The surface this binder covered was mostly loop, a patch of methionines, proline and polar groups with a little β-strand alongside. It belonged to a DUF3347 domain-containing protein from Bacteroidota.

Target sequence: MKKTMIMLCLALVSWGATAQHDHAAHGAQASSEKMEPMFKDKALGSSYTHYIHLKNALVASDFQQAKSASESLVKALHNVKGSDKVHIEAAKVAQAGSLENQRKAFTALSNEMAALVKSGKLTKGKIYLDYCPMAFNNQGAYWLSETEEIRNPYLGESMLKCGEVKEAYIKGLGTLEKKEPMPMPSGGGHNH

Starting minibinder, 64 residues: NRERRRMLKYQLRFARNFLKENKRELKKAKKSKKKGSKAKQKYLRKVIKMLKKSIKQLKQKLAQ

Backbone model:
Amino acid sequence: MKKTMIMLCLALVSWGATAQHDHAAHGAQASSEKMEPMFKDKALGSSYTHYIHLKNALVASDFQQAKSASESLVKALHNVKGSDKVHIEAAKVAQAGSLENQRKAFTALSNEMAALVKSGKLTKGKIYLDYCPMAFNNQGAYWLSETEEIRNPYLGESMLKCGEVKEAYIKGLGTLEKKEPMPMPSGGGHNH
Amino acid sequence: NRERRRMLKYQLRFARNFLKENKRELKKAKKSKKKGSKAKQKYLRKVIKMLKKSIKQLKQKLAQ
């Protein structure tokens, strides 16, 4: 299990956005320590790790890393029961010929990965569901992240902080529902 | 219908709040003497322009 020390006083991880630098942030050193999520099915955990590598490559606008991570994700999903839909969408990202097309395919992959993660038995850690209402000309798009910090994979550096945490998945406690659920946008031709 | 309008209202609220935050950041960057302040200002002006365009489009959709 990998242990990551969260920034002490500004709680950049706990806020997912612009850091606060007041005295209360100093006292929050232990408020949020990134914990690698674990599933009962280790193959699902491995797939989630590759998904996060793919997400981070898209945040960095790195076509080659995104291609490599999506290829690894496709391979890892082969070992995951109930992953047919996620596998199909991951393959579309792996086969995309441009960063733009990788990002278009990533929205449907993210929707299916969220469903797969929700159906999995998470035994440790947290997974966040994020949403940017402005992605794809205000169509909106979701993604999963390892921390509350917003780093947008669809807009990258153009609007890195565009988004908000909609849900968190944790062992046995259900989701943090912030407001009325929003309809999931179609992710490029995957759905009916 | 109701769900479409609810989503548009949410998107509009988000875009307006995000615009306010980026305007505050631009104001800070204009007062800063730190290295890279001009590049940050250019970036923030681009973001603000995109947000204003998005807000206009959302308002038009909501008026329909």
């Amino acid at each position: 299990m990998k242990k990551t020390m969260i920034m002490l006083c500004l709680a950049l991880v706990s806020w997912g956005a612009t850091a606060q630098h007041d005295h209360a942030a100093h006292g929050a050193q232990a408020s949020s320590e990134k914990m690698e999520p674990m599933f009962k099915d280790k193959a699902l955990g491995s797939s989630y790790t590759h998904y996060i590598h793919l997400k981070n490559a898209l945040v960095a606008s790195d076509f080659q890393q995104a291609k490599s991570a999506s290829e690894s994700l496709v391979k890892a999903l082969h070992n995951v029961k109930g992953s047919d839909k996620v596998h199909i969408e991951a393959a579309k990202v792996a086969q995309a010929g441009s960063l733009e097309n990788q990002r278009k395919a990533f929205t449907a992959l993210s929707n299916e990965m969220a469903a797969l993660v929700k159906s999995g038995k998470l035994t440790k850690g947290k997974i966040y569901l994020d949403y940017c209402p402005m992605a794809f000309n205000n169509q909106g798009a979701y993604w999963l992240s390892e921390t509350e910090e917003i780093r947008n994979p669809y807009l990258g550096e153009s609007m890195l902080k565009c988004g908000e945490v909609k849900e968190a998945y944790i062992k046995g406690l259900g989701t943090l529902e912030k407001k009325e659920p929003m309809p999931m946008p179609s992710g490029g031709g995957h759905n009916h | 219908n109701r769900e479409r309008r609810r989503m548009l209202k949410y998107q509009l609220r988000f875009a307006r709040n995000f615009l306010k935050e980026n305007k505050r950041e631009l104001k800070k960057a204009k007062k800063s003497k730190k290295k890279g302040s001009k590049a940050k200002q250019k970036y923030l002006r681009k973001v603000i322009k995109m947000l204003k365009k998005s807000i206009k489009q959302l308002k038009q959709k909501l008026a329909q």

All structures and binding outcomes here came from computation, with no experiment behind them.

On the binder's first helix, Y10, F14 and F18 lay across target Y131, P133 and K161 to E164. The second helix covered target M134 and M159 and reached N138. Each variant was made from the parent sequence, meaning the best design up to that point.

The first variant combined R to Y at position 6 with E to M at position 21, replacing first-helix residues that had no lasting target contact. It ranked lower. Y6 found no partner, M21 only grazed target K161, and binder Y10 came off target M182, so the new side chains seemed to offer little in return.

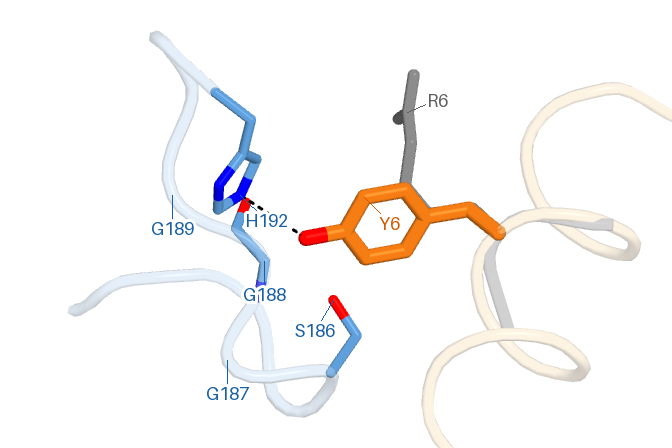
R to Y at position 6, with the old side chain gray, the new one orange, and target S186 to G189 and H192 blue. Dashes in these pictures mark polar contacts in a single prediction; the description keeps to bonds found in a majority of the models.

Q to K at position 11 changed a first-helix residue that rested on target P133 and hydrogen-bonded to the backbone of P133 and N138. This was predicted to improve binding greatly, and the variant became the parent sequence. K11 still lay against P133 but bonded to the backbone of N138 and Q139. Lysine probably suited this loop because its carbon chain could cover the proline while its charged tip reached backbone carbonyls.

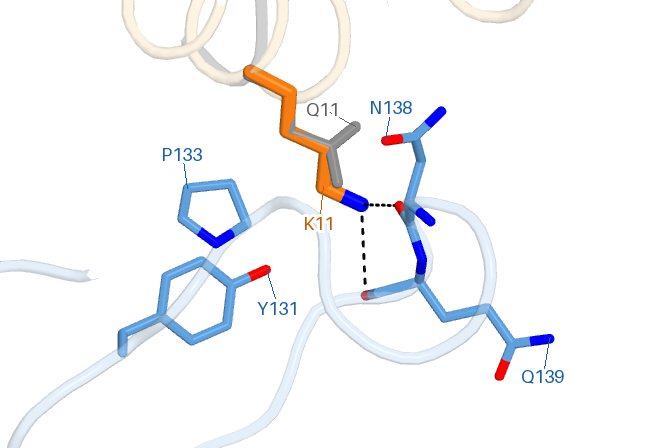
Q to K at position 11, with target Y131, P133, N138 and Q139.

On the second helix, L to A at position 58 shortened a side chain that leaned on target N138. The variant was predicted to bind far more weakly. A58 made no steady contact, the binder shifted, and backbone hydrogen bonds from binder K11 to target Q139 and binder S54 to target N138 disappeared. New bonds to target L155 and S158 apparently could not replace the support around N138.

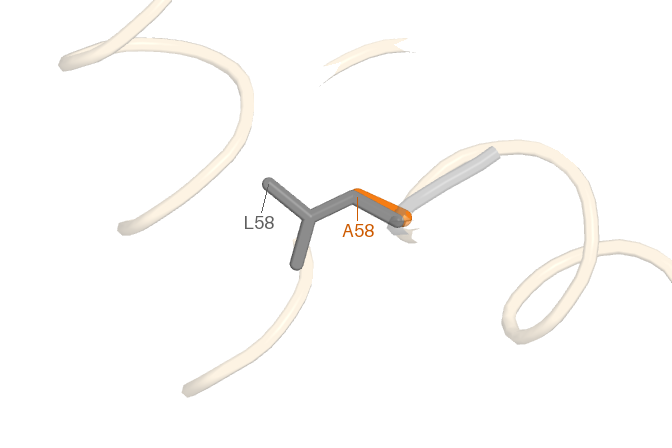
L to A at position 58, with no target residue near enough to draw.

Y to L at position 43 came with L to I at position 58. On the second helix, Y43 had touched target S158 and hydrogen-bonded to the E157 backbone, while L58 had met N138. The pair was predicted to impair binding. L43 kept S158 but lost the hydrogen bond, I58 kept N138, and in the shifted pose binder L51 left target M159. Either mutation could have been responsible.

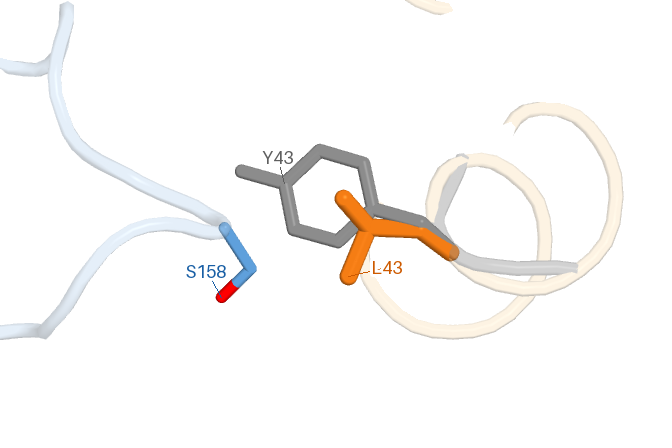
Y to L at position 43, beside target S158.

V to A at position 47 trimmed a second-helix residue that sat against target M159. Predicted binding tightened, and the mutation was carried forward. The binder resettled with A47 on target S158, binder A15 on target M134, and binder Y43 gaining contacts with E157 and S158. A smaller side chain may have let the helix fit this loop more closely.

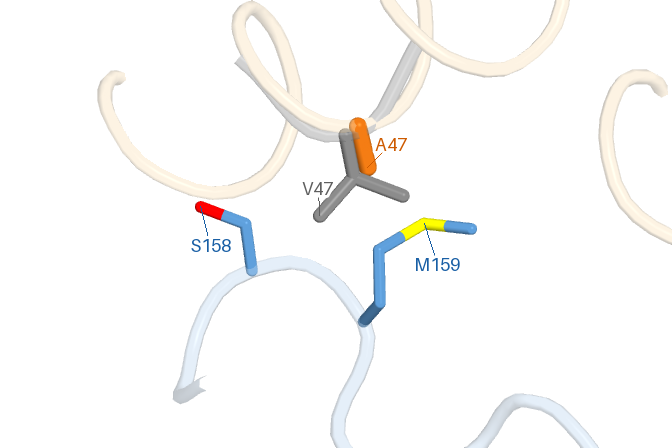
V to A at position 47, with target S158 and M159.

N to R at position 17 lengthened a first-helix residue that had no regular partner. The ranking hardly moved, and the parent sequence stayed. R17 formed a salt bridge with target E164, while binder Y43 lost its backbone hydrogen bond to target S158. Exposed salt bridges often barely repay the cost of shedding water, which may have applied here.

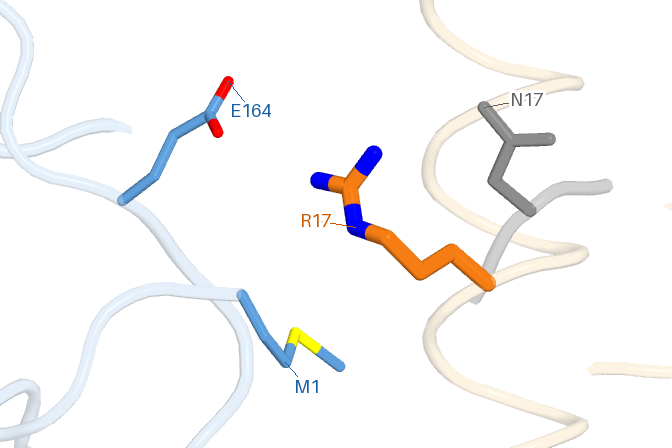
N to R at position 17, with target M1 and E164.

Another variant paired F to V at position 14 with Q to L at position 57. F14 had covered target P133, C162, G163 and E164, and Q57, on the second helix, had hydrogen-bonded to N138. It ranked far lower. No reliable pose emerged, so its contacts could not be read. Losing either the broad ring or the bonding amide could plausibly have done the damage.

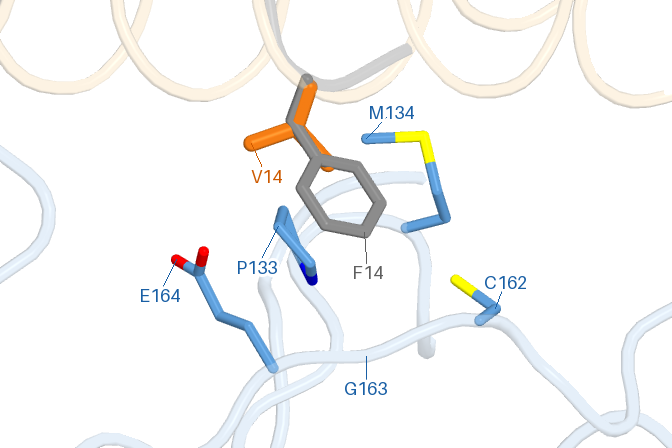
F to V at position 14, overlaid on the earlier pose with target P133, M134 and C162 to E164.

M to F at position 50 put a ring where the second helix had contacted target M159. Predicted binding was essentially unchanged. F50 reached target M134 and L155 as well as M159, but the binder moved, and its Y43 and K46 gave up interactions with target S158. The gains and losses may have cancelled.

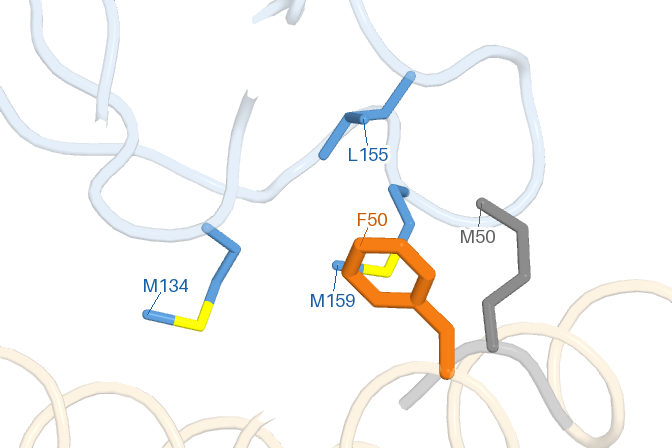
M to F at position 50, among target M134, L155 and M159.

M to W at position 7 was tried with K to W at position 40. M7, on the first helix, had brushed target Y131, and K40, on the second, had rested on target W15. Together they were predicted to destabilize the complex severely. Binder W7 lay against target Y131, M182 and P183, but W40 had no steady partner, and binder F14 lost target E164 as the pose changed. The added bulk may have unseated the binder, though neither mutation was tested alone.

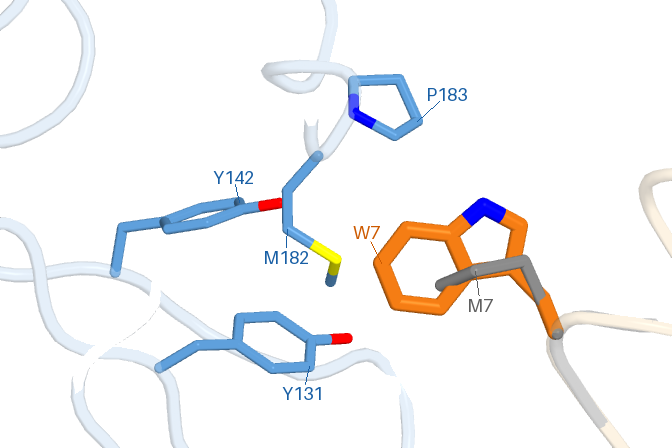
M to W at position 7, with target Y131, Y142, M182 and P183.

Y to L at position 43 returned, this time with L to A at position 51 on the same helix. Y43 had contacted target E157 and S158, and L51 had lain on M134 and M159. The variant ranked higher and became the parent sequence. L43 held both neighbours without the backbone hydrogen bond, and A51 only skimmed M134. Binder F18 and S54 moved onto target M134, while F18 left K161 and binder A47 eased off S158. Making room around M134 was a plausible cause, but the credit belonged to the pair.

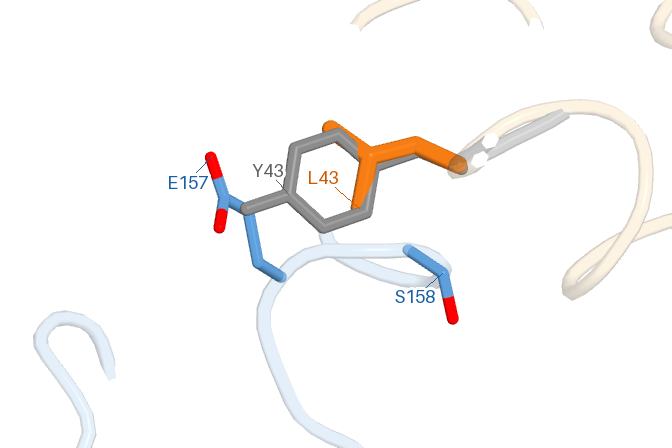
Y to L at position 43, with target E157 and S158.

A to I at position 47 enlarged a residue that now only lightly touched target S158 and M159. This variant was predicted to bind more weakly. I47 pressed on both, but binder M7, L43 and K46 lost target M182, E157 and S158, respectively. As with the original valine, a branched side chain here probably held the helix away from its preferred fit.

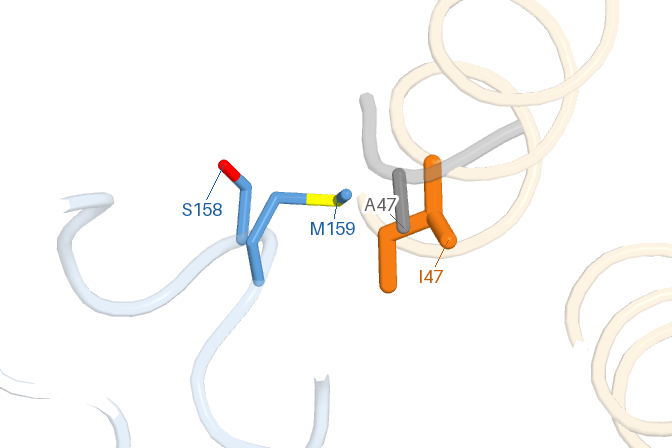
A to I at position 47, facing target S158 and M159.

L to F at position 58 replaced the leucine lying against target N138. It ranked about level with the parent sequence. F58 kept that contact, and a shift brought binder M50 onto target L155 while costing other interactions, including the hydrogen bond from binder Y10 to target K166. Set beside the alanine result, this suggested that covering N138 mattered but extra bulk added nothing.

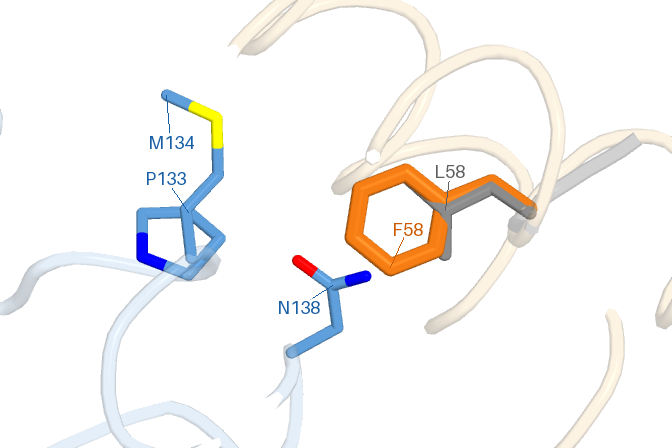
L to F at position 58, with target P133, M134 and N138.

R to Y at position 24 altered a first-helix residue with no persistent target contact. Predicted binding stayed about the same. Although the pose moved, Y24 found no partner either, as expected for a site outside the interface.

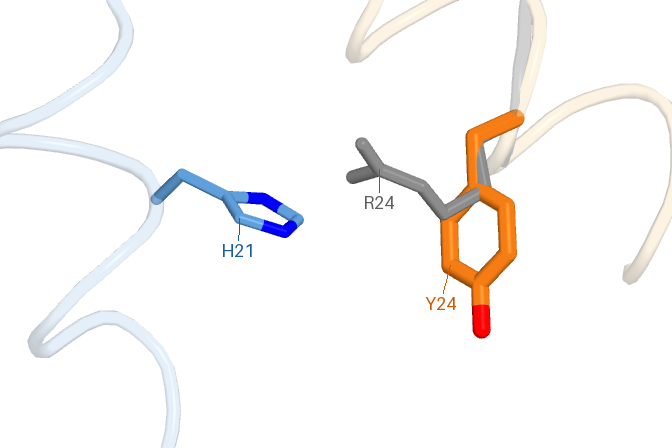
R to Y at position 24, with target H21.

Near the start of the first helix, E to L at position 3 replaced a glutamate that grazed target P183. The predicted stability of the complex barely changed. L3 made no lasting contact, and binder M7 slipped off target M182 as the pose shifted, apparently at little cost.

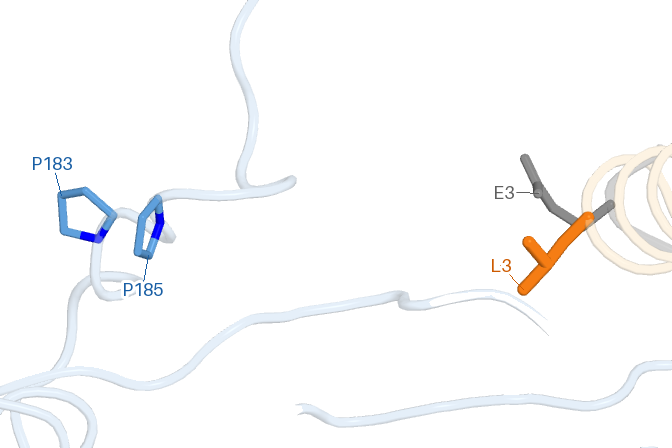
E to L at position 3, near target P183 and P185.

E to I at position 3 changed that same glutamate beside target P183. Here too the ranking held steady. I3 stayed unengaged and binder M7 again lost target M182, suggesting that this edge contributed little.

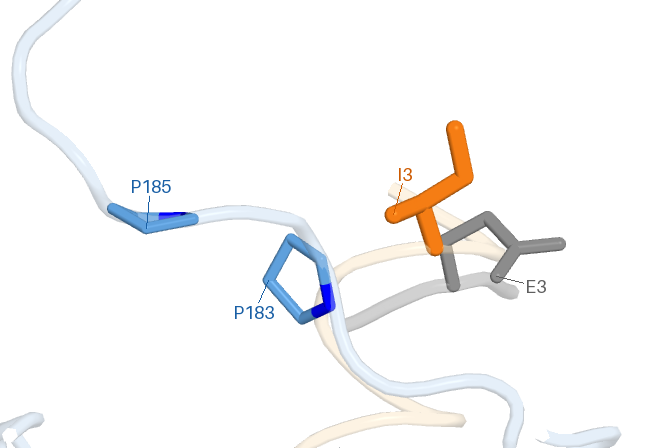
E to I at position 3, near target P183 and P185.

A to S at position 51 was combined with K to E at position 61, at second-helix sites that had just reached target M134 and N137, respectively. The pair left predicted binding much as it was. S51 still skimmed M134, E61 had no steady partner, and binder F18 regained target K161. Serine was probably small enough to preserve the fit.

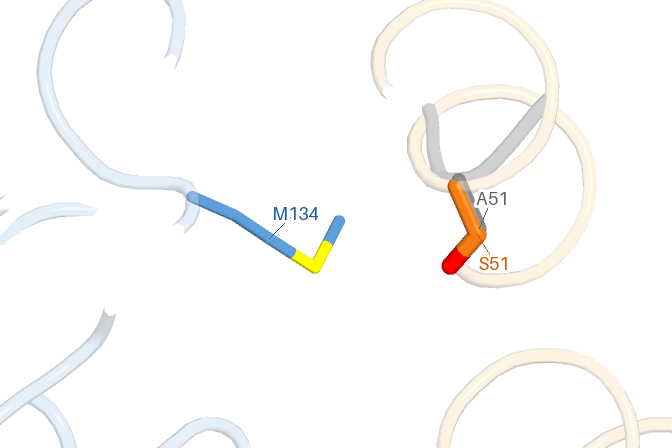
A to S at position 51, beside target M134.

N to F at position 1 came with R to F at position 6. N1, in the terminal loop, had no stable contact, while R6 in this parent sequence formed a salt bridge with target E180. The variant ranked about the same. Neither ring engaged the target, so the lost salt bridge seemed dispensable.

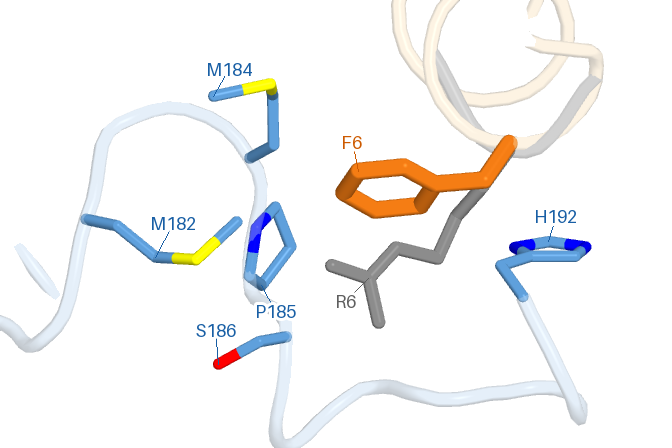
R to F at position 6, with target M182, M184, P185, S186 and H192.

L to E at position 43 placed an acid where leucine had rested on target E157 and S158. It was predicted to bind about equally well. E43 kept both contacts and hydrogen-bonded to the S158 backbone, a gain perhaps offset by repulsion from the nearby negative charge of E157.

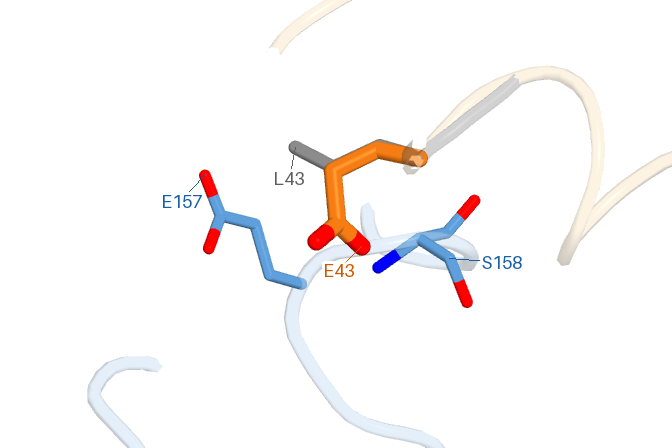
L to E at position 43, against target E157 and S158.

The best design overall carried Q to K at position 11, Y to L at position 43, V to A at position 47 and L to A at position 51. It ranked far higher than the start, and its interface was modelled with confidence.

Final sequence: NRERRRMLKYKLRFARNFLKENKRELKKAKKSKKKGSKAKQKLLRKAIKMAKKSIKQLKQKLAQ

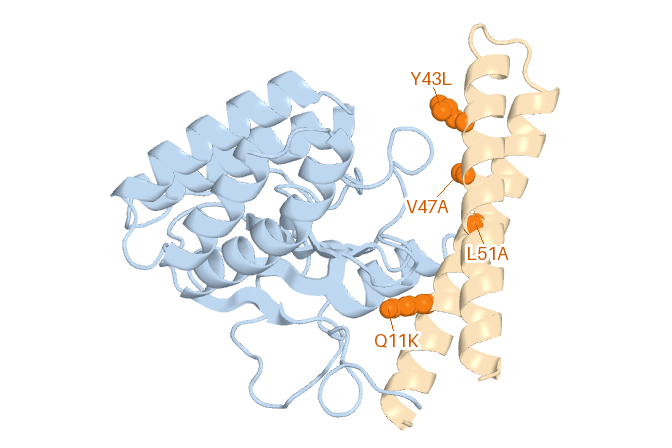
The whole final complex, with the target pale blue, the binder pale orange and the side chains changed from the start as orange spheres.

For this target, the predictions favored an aromatic face on the first helix, with binder Y10, F14 and F18 spread over target Y131, P133, M134, M159 and C162 to E164, although none of these rings was tested alone. The clearest single gain was lysine at position 11, bonding to the backbone of target N138 and Q139. On the second helix, the favored arrangement surrounded target N138 with hydrogen bonds from S54 and Q57 and a large hydrophobic residue, leucine or phenylalanine, at position 58. Small side chains suited the stretch facing the target's methionines: alanine at 47 and, less certainly, alanine or serine at 51. Position 43 accepted leucine or glutamate, and position 50 methionine or phenylalanine.

The predictions argued against alanine at 58, branched bulk at 47, tryptophans at 7 and 40 together, and giving up both F14 and Q57. Extra hydrophobic residues or a new salt bridge around the rim brought no predicted benefit.